Migration and invasion enhancer 1 is a small protein, taken here from a mosquito (family Culicidae). The site of interest combines short stretches of helix with neighbouring loops, and offers hydrophobic side chains, exposed backbone and positive charges.

Target sequence: MENIVKNENINVTPQTRVEIEYCNICNSKPQCLELATIIRERIPDAEVVCRSGRRGSFEVQINDTLVHSKLSSLAFPDYEQVVENVRNAKEGRPVQTVAQQPITECVVQ

Starting sequence of the 92-residue minibinder: GMSINEFKRKVKIVARRYAGNPPDAGVMTIGLAEEVPAKYNKEMLEAAIKLLIKESGNPKAANEALEHFRTEFFDDHPELKPLFDKFYKEAQ

Modelled complex:
Amino acid sequence: MENIVKNENINVTPQTRVEIEYCNICNSKPQCLELATIIRERIPDAEVVCRSGRRGSFEVQINDTLVHSKLSSLAFPDYEQVVENVRNAKEGRPVQTVAQQPITECVVQ
Amino acid sequence: GMSINEFKRKVKIVARRYAGNPPDAGVMTIGLAEEVPAKYNKEMLEAAIKLLIKESGNPKAANEALEHFRTEFFDDHPELKPLFDKFYKEAQ
Repeated sequence: MENIVKNENINVTPQTRVEIEYCNICNSKPQCLELATIIRERIPDAEVVCRSGRRGSFEVQINDTLVHSKLSSLAFPDYEQVVENVRNAKEGRPVQTVAQQPITECVVQ
Repeated sequence: GMSINEFKRKVKIVARRYAGNPPDAGVMTIGLAEEVPAKYNKEMLEAAIKLLIKESGNPKAANEALEHFRTEFFDDHPELKPLFDKFYKEAQ
């Protein structure tokens, strides 16, 4: 059984979690580790996890919010924009993403 | 279903952007190819091969991406392999 001892700092902020899904057969693990290193250096209390997943993926979630999708954008993320989103999340600000704009479909179904 | 023109546009982007990571270029091109209706498989394969070769700017990278495409795509679509091999040979 683990006992968690609260730090003696004035306040404990909620931990910011970053999960990055990458494509192993694409050899994208090095990009994930590089981004994870940059995030940890700039925001030391962020928790960053790299996990292998779907073909062609490089999908970044911050606190379960998708902020970047390579499957959608066909691009790796701008690392500085990811760091900025992690900082926003840590400071209680909204994260911004280029995903999930409502699509007005011409429904013919 | 993705149109052939949209497929070509996206493969061109992938070829240029991922010339430095051929496994990624090949695998992403599979994902795009699988969104094209099967009746256009001939046009799709021809376009994928030509665009990866033409737009990667690096013949070795293009051939490596196409080998990844070939390996992964034909596990699921073995009947298309002779057509792919024909177009690939013609594009050399």

Nothing here is measured in a lab: every structure and every outcome is computed. All edits are to the binder, and each mutant is built from, and compared with, the best design so far.

## Mutant 1: Lys10 and Asn21

Problem: Lys10 rests against target Leu74, and Asn21 hydrogen-bonds to the backbone of target Cys26. Does changing lysine 10 to isoleucine and asparagine 21 to arginine help or hurt?

Solution: It hurts predicted binding, so both edits are dropped. The binder has no reliable placement on the target. Losing the asparagine's hydrogen bond may contribute, but the two effects can't be separated.

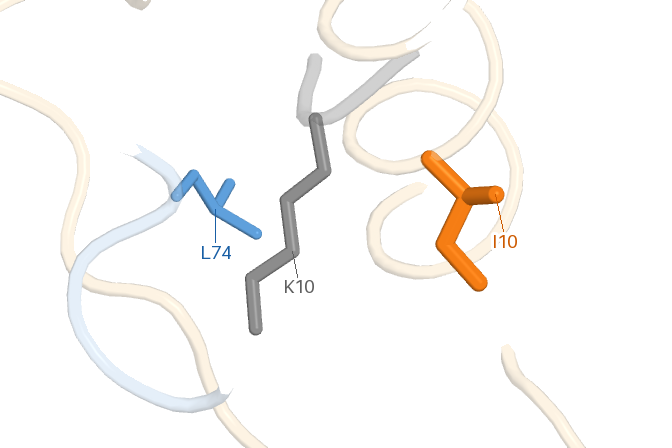
Lysine 10 to isoleucine, overlaid on the earlier pose near target Leu74, with the old side chain gray, the new one orange and the target blue. The close-ups each come from a single predicted structure, whose polar contacts are dashed; the text follows the consensus of the predictions, so the two can differ.

## Mutant 2: Asn21 and Asp76

Problem: Asn21 bonds to target Cys26, while Asp76 only grazes target Arg55. Is asparagine 21 to isoleucine plus aspartate 76 to proline an improvement?

Solution: No, it's a predicted step backward, with uncertain docking. Isoleucine's side chain cannot hydrogen-bond, and proline may disturb the binder's fourth helix.

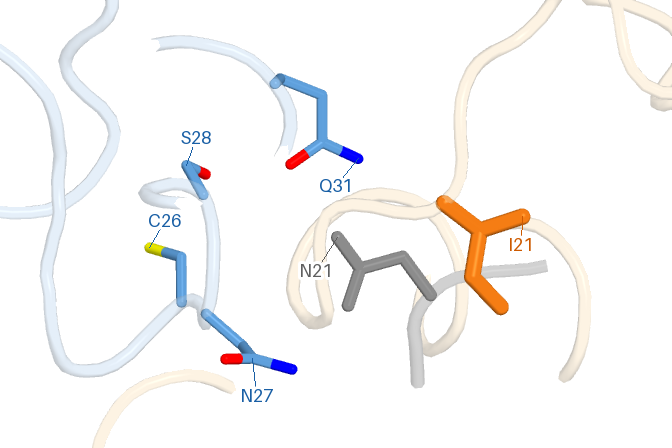
Asparagine 21 to isoleucine, with target Cys26, Asn27, Ser28 and Gln31.

## Mutant 3: Pro23 and Met28

Problem: In the binder's second helix, Pro23 touches target Cys26, and Met28 lies against target Lys70 and Leu74. What is the effect of proline 23 to phenylalanine with methionine 28 to aspartate?

Solution: Unfavourable: modelled binding suffers, and no clear arrangement emerges. A short, charged aspartate is probably a poor substitute for methionine against a leucine.

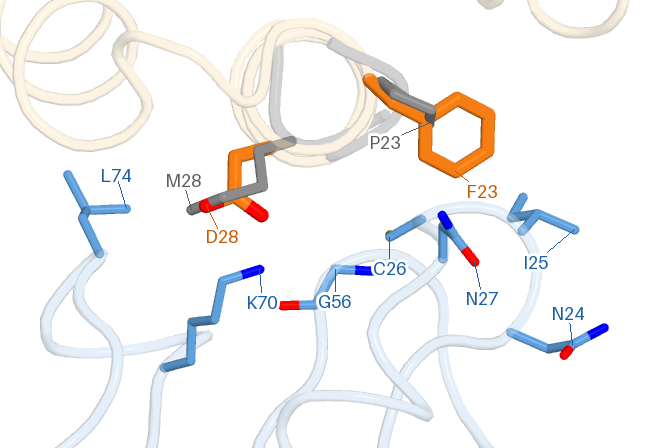
Proline 23 to phenylalanine and methionine 28 to aspartate, overlaid near target Cys26, Lys70 and Leu74.

## Mutant 4: Met28 and Glu72

Problem: Met28 contacts target Lys70 and Leu74, while Glu72 touches target Ile25 and forms a salt bridge with target Arg55. How do methionine 28 to glutamine and glutamate 72 to aspartate affect complex formation?

Solution: It is predicted to be disfavoured, and the new contacts are uncertain. Glutamine is more polar than methionine and aspartate shorter than glutamate, so either could loosen the fit.

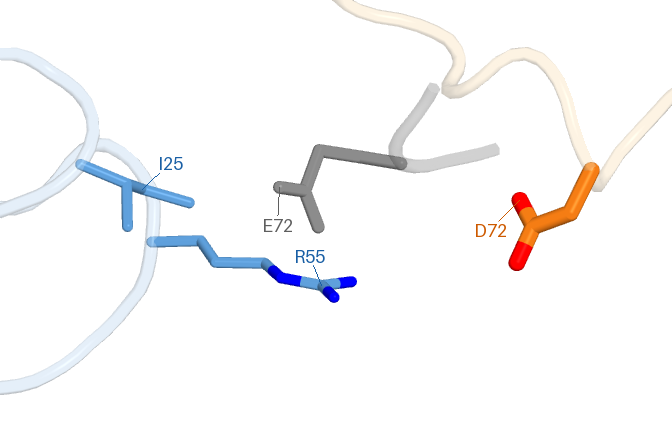
Glutamate 72 to aspartate, overlaid near target Ile25 and Arg55.

## Mutant 5: Met28 and Glu72 again

Problem: Starting from those same contacts, is methionine 28 to arginine with glutamate 72 to aspartate worse than the best design so far?

Solution: Yes, it is predicted to be worse, again without a dependable pose. The pattern suggests position 28 prefers a hydrophobic side chain, although each replacement comes with a second edit.

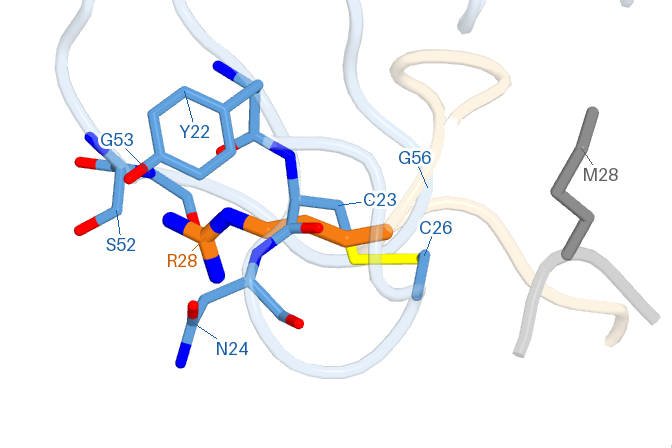
Methionine 28 to arginine, overlaid near target Cys23, Cys26 and Gly56.

## Mutant 6: Asn21 and Glu72

Problem: Asn21 reaches from a binder loop to target Cys26, and Glu72 pairs with target Arg55. Do asparagine 21 to histidine and glutamate 72 to glutamine help or hurt?

Solution: They hurt in the prediction, and the starting design stays. The complex is too uncertain to show why, though histidine may not reproduce asparagine's hydrogen bond.

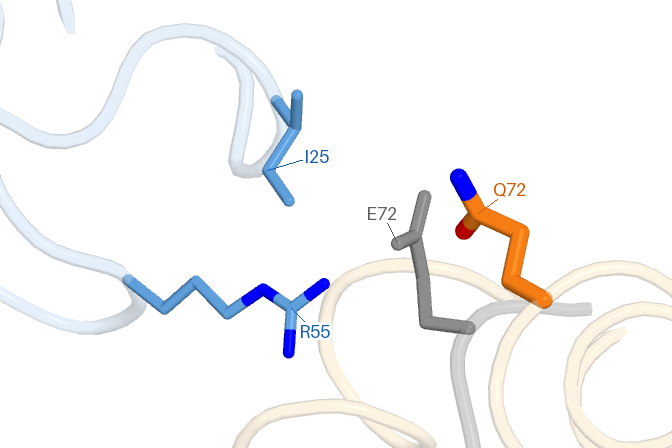
Glutamate 72 to glutamine, overlaid near target Ile25 and Arg55.

## Mutant 7: Asp24 and Glu72

Problem: Asp24 touches target Cys26 and forms a salt bridge with target Lys70, as Glu72 does with target Arg55. Is aspartate 24 to asparagine plus glutamate 72 to histidine an improvement?

Solution: Yes, a predicted improvement, and both edits carry forward. Asn24 hydrogen-bonds to target Lys70 and the backbone of target Cys26. His72 touches target Ile25 and makes a backbone hydrogen bond with target Arg55, while binder Arg17 settles against target Leu74. The new hydrogen bonds may outweigh the lost salt bridges.

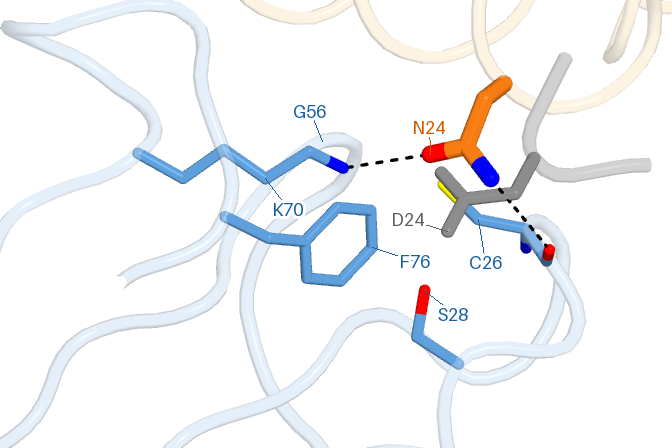
Aspartate 24 to asparagine, with target Cys26, Ser28 and Lys70.

## Mutant 8: Arg17 and Leu32

Problem: Arg17, in the binder's first helix, hydrogen-bonds to the backbone of target Ser73 and Leu74. Leu32 just brushes that leucine. What is the effect of arginine 17 to tyrosine with leucine 32 to phenylalanine?

Solution: Strongly unfavourable: computed binding suffers badly, and the edits are discarded. No trustworthy pose remains. A rigid tyrosine probably cannot mimic arginine's flexible reach and multiple hydrogen-bond donors.

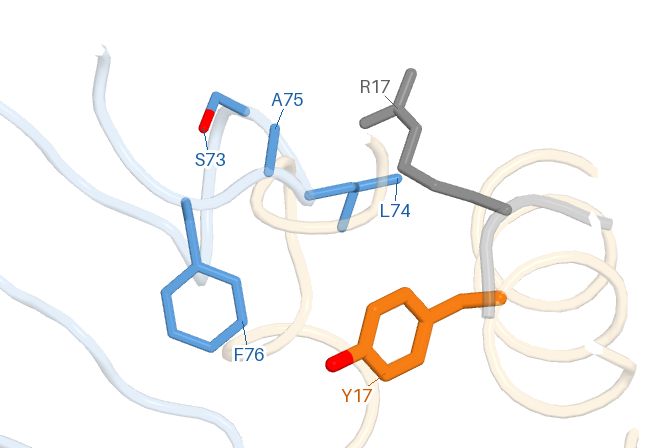
Arginine 17 to tyrosine, overlaid near target Ser73, Leu74 and Ala75.

## Mutant 9: Pro23 and His72

Problem: Pro23 now lacks a consistent target contact, and His72 meets target Ile25 and Arg55. How do proline 23 to isoleucine and histidine 72 to glutamate affect complex formation?

Solution: It is predicted to be favoured, making this the best design so far. Ile23 rests on target Cys26, and the restored Glu72 touches target Ile25. Added hydrophobic contact is a plausible reason, and His72 is evidently dispensable here.

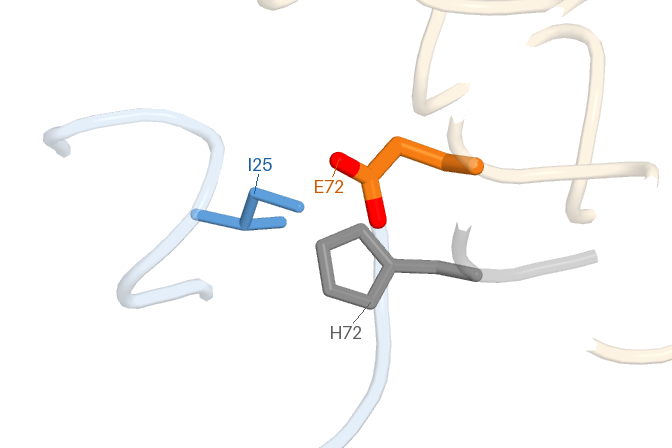
Histidine 72 to glutamate, with target Ile25.

## Mutant 10: Arg17 and Glu72

Problem: Arg17 bonds to the backbone of target Ser73 and Leu74, and Glu72 leans on target Ile25. Is arginine 17 to tyrosine with glutamate 72 to isoleucine worse?

Solution: Yes, predicted binding is worse, so neither stays. Ile72 contacts target Ile25 and Arg55, but Tyr17 only skims target Leu74 and Ala75. The missing backbone hydrogen bonds are the likely cost.

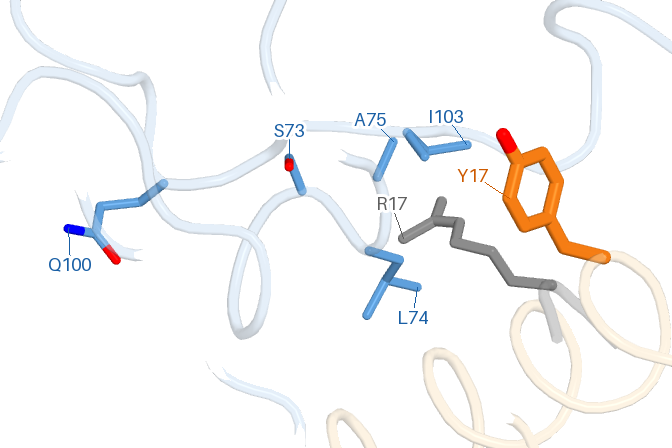
Arginine 17 to tyrosine, with target Ser73, Leu74, Ala75 and Ile103.

## Mutant 11: Val14 and Tyr18

Problem: Val14 touches target Leu74. Tyr18 bonds to that leucine's backbone and nestles among target Lys70, Leu74 and Phe76. Do valine 14 to phenylalanine and tyrosine 18 to isoleucine help or hurt?

Solution: They hurt predicted binding greatly, leaving the placement unresolved. Isoleucine lacks tyrosine's ring and hydroxyl, and phenylalanine may crowd target Leu74.

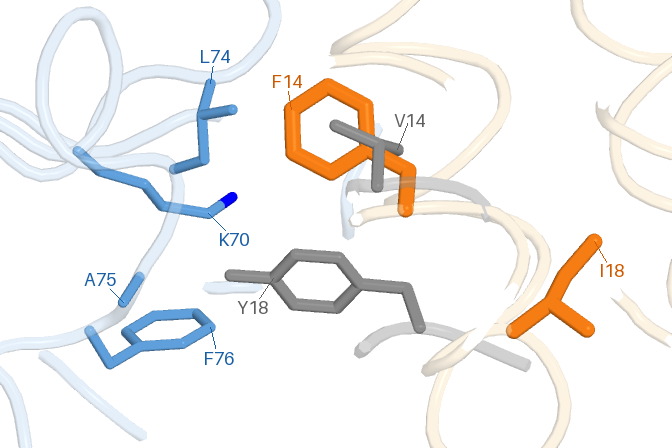
Valine 14 to phenylalanine and tyrosine 18 to isoleucine, overlaid near target Lys70, Leu74 and Phe76.

## Mutant 12: Tyr18 and Leu32

Problem: Tyr18 contacts target Lys70, Leu74 and Phe76, while Leu32 hardly reaches target Leu74. Is tyrosine 18 to tryptophan plus leucine 32 to phenylalanine an improvement?

Solution: No, it's a computed step backward. Yet Trp18 keeps tyrosine's contacts, hydrogen bond included, Phe32 presses on target Leu74, and binder Arg17 reaches target Ile103. The contacts don't explain this result.

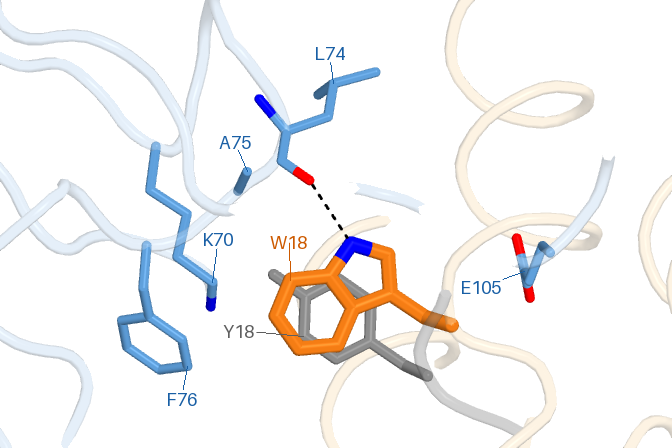
Tyrosine 18 to tryptophan, with target Lys70, Leu74 and Phe76.

## Mutant 13: Lys10 and Asn24

Problem: Lys10 lies against target Leu74, and Asn24 hydrogen-bonds to target Cys26 and Lys70. What is the effect of lysine 10 to arginine with asparagine 24 to aspartate?

Solution: Unfavourable: predicted binding suffers, and neither edit is kept. Arg10 adds a bond to the backbone of target Ser72. Asp24 regains the salt bridge with target Lys70 but loses touch with target Cys26, which may cost more than the new bonds repay.

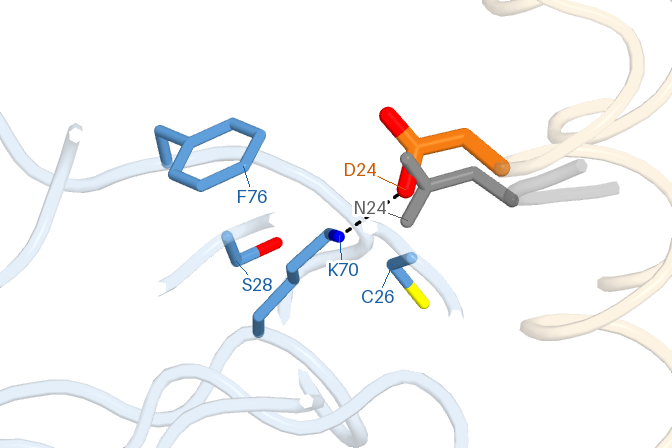
Asparagine 24 to aspartate, with target Cys26, Ser28 and Lys70.

## Mutant 14: Val27 and Ile30

Problem: Val27 sits against target Ile25, Cys26 and Arg55, and Ile30 grazes that arginine. How do valine 27 to glutamate and isoleucine 30 to aspartate affect complex formation?

Solution: It is predicted to be strongly disfavoured, with no convincing docking. Despite the nearby positive charge, this patch probably needs nonpolar partners, since burying an acid means stripping away its water.

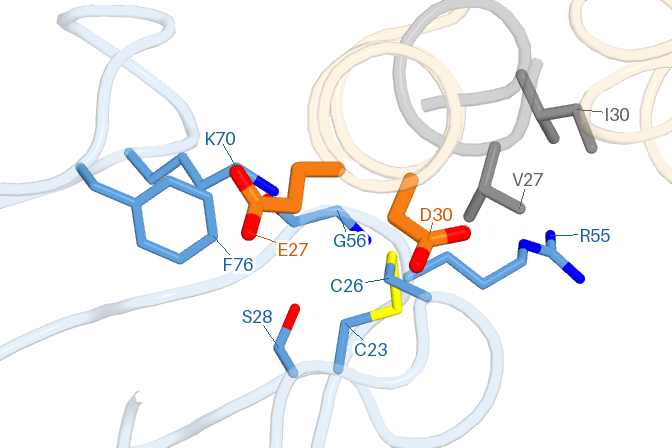
Valine 27 to glutamate and isoleucine 30 to aspartate, overlaid near target Cys23, Cys26 and Arg55.

## Mutant 15: Tyr18 and Glu34

Problem: Tyr18 touches and hydrogen-bonds to target Leu74, and Glu34 forms a salt bridge with target Arg55. Is tyrosine 18 to valine with glutamate 34 to tyrosine worse?

Solution: Yes, far worse in the prediction, and the new contacts can't be trusted. Valine is probably too short to replace the ring, and tyrosine cannot keep the salt bridge.

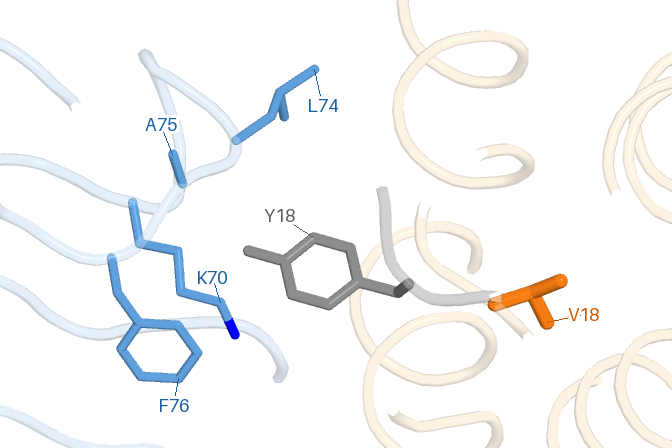
Tyrosine 18 to valine, overlaid near target Lys70, Leu74 and Phe76.

## Mutant 16: Asn24 and Val27

Problem: Asn24 bonds to target Cys26 and Lys70, and Val27 contacts target Ile25, Cys26 and Arg55. Do asparagine 24 to glutamate and valine 27 to methionine help or hurt?

Solution: They help predicted binding greatly, and both are kept. Glu24 lies along target Cys26 and Lys70, forming a salt bridge with the lysine. Met27 keeps valine's partners and adds target Cys23. The longer side chains may fill the site better, though neither can be credited alone.

Elsewhere, binder Ile23, Met28 and Leu32 gain contact with target Ile25, Gly56 and Leu74, respectively. Binder Arg17 lets go of target Ala75, and binder Tyr18 of target Lys70 and Phe76.

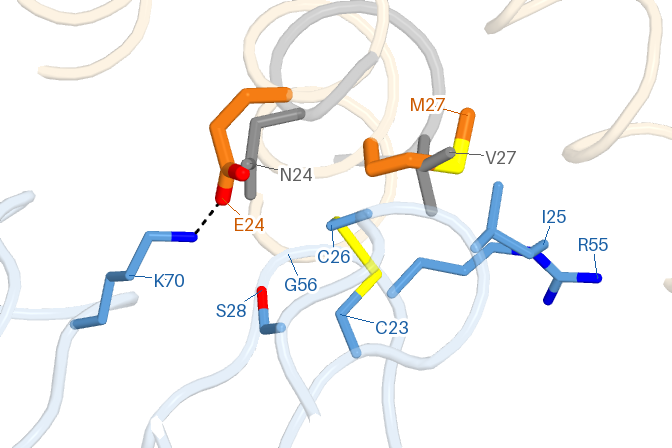
Asparagine 24 to glutamate and valine 27 to methionine, with target Cys23, Ile25, Cys26, Arg55 and Lys70.

## Mutant 17: Arg17 and Ile30

Problem: Arg17 bonds to the backbone of target Ser73 and Leu74, and Ile30 now rests on target Arg55. Is arginine 17 to methionine plus isoleucine 30 to aspartate an improvement?

Solution: No, it's a large predicted step backward, without a settled pose. Methionine cannot donate arginine's hydrogen bonds, and aspartate may weaken both the packing and the binder's helix.

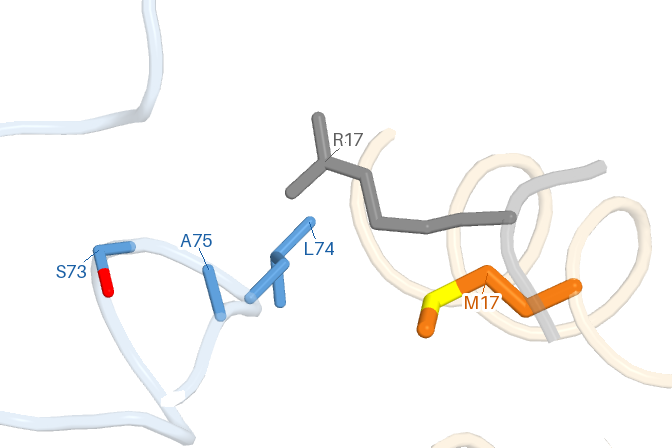
Arginine 17 to methionine, overlaid near target Ser73, Leu74 and Ala75.

## What this target wants

The overall best is mutant 16, predicted to bind far better than the start, with a confidently modelled interface. Its net edits are proline 23 to isoleucine, aspartate 24 to glutamate and valine 27 to methionine.

Final sequence: GMSINEFKRKVKIVARRYAGNPIEAGMMTIGLAEEVPAKYNKEMLEAAIKLLIKESGNPKAANEALEHFRTEFFDDHPELKPLFDKFYKEAQ

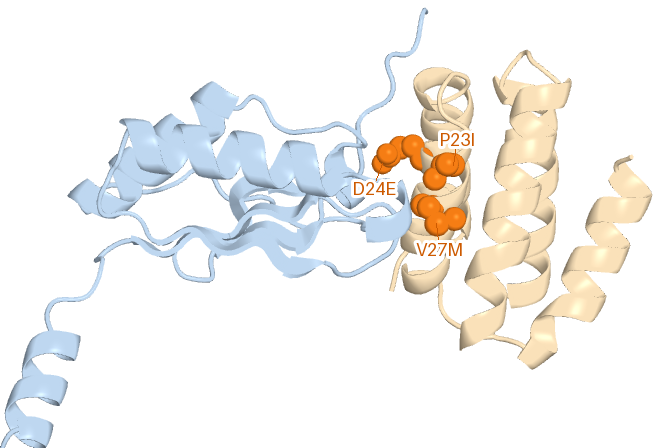
The final complex, with the target pale blue, the binder pale orange and side chains that differ from the start as orange spheres.

Because the edits come in pairs, preferences at single positions are inferences. The predictions favour a hydrophobic face on the binder's second helix, where Ile23, Met27 and Ile30 together cover target Cys23, Ile25, Cys26 and Arg55. At binder position 24, they favour a side chain that engages both target Cys26 and Lys70, with glutamate in the best design.

Target Leu74 is the other focus. Binder Lys10, Ile13, Val14, Met28 and Leu32 surround it, while binder Arg17 and Tyr18 hydrogen-bond to its backbone. From the fourth helix, binder Glu72 and Asp76 form salt bridges with target Arg55, although position 72 can also accommodate histidine.

The predictions argue against acids at binder positions 27 and 30, polar or charged replacements for Met28, and giving up Arg17, Tyr18 or Asn21. They favour hydrophobic packing backed by hydrogen bonds to the target's backbone, with charges placed where they can reach a partner without sacrificing that packing.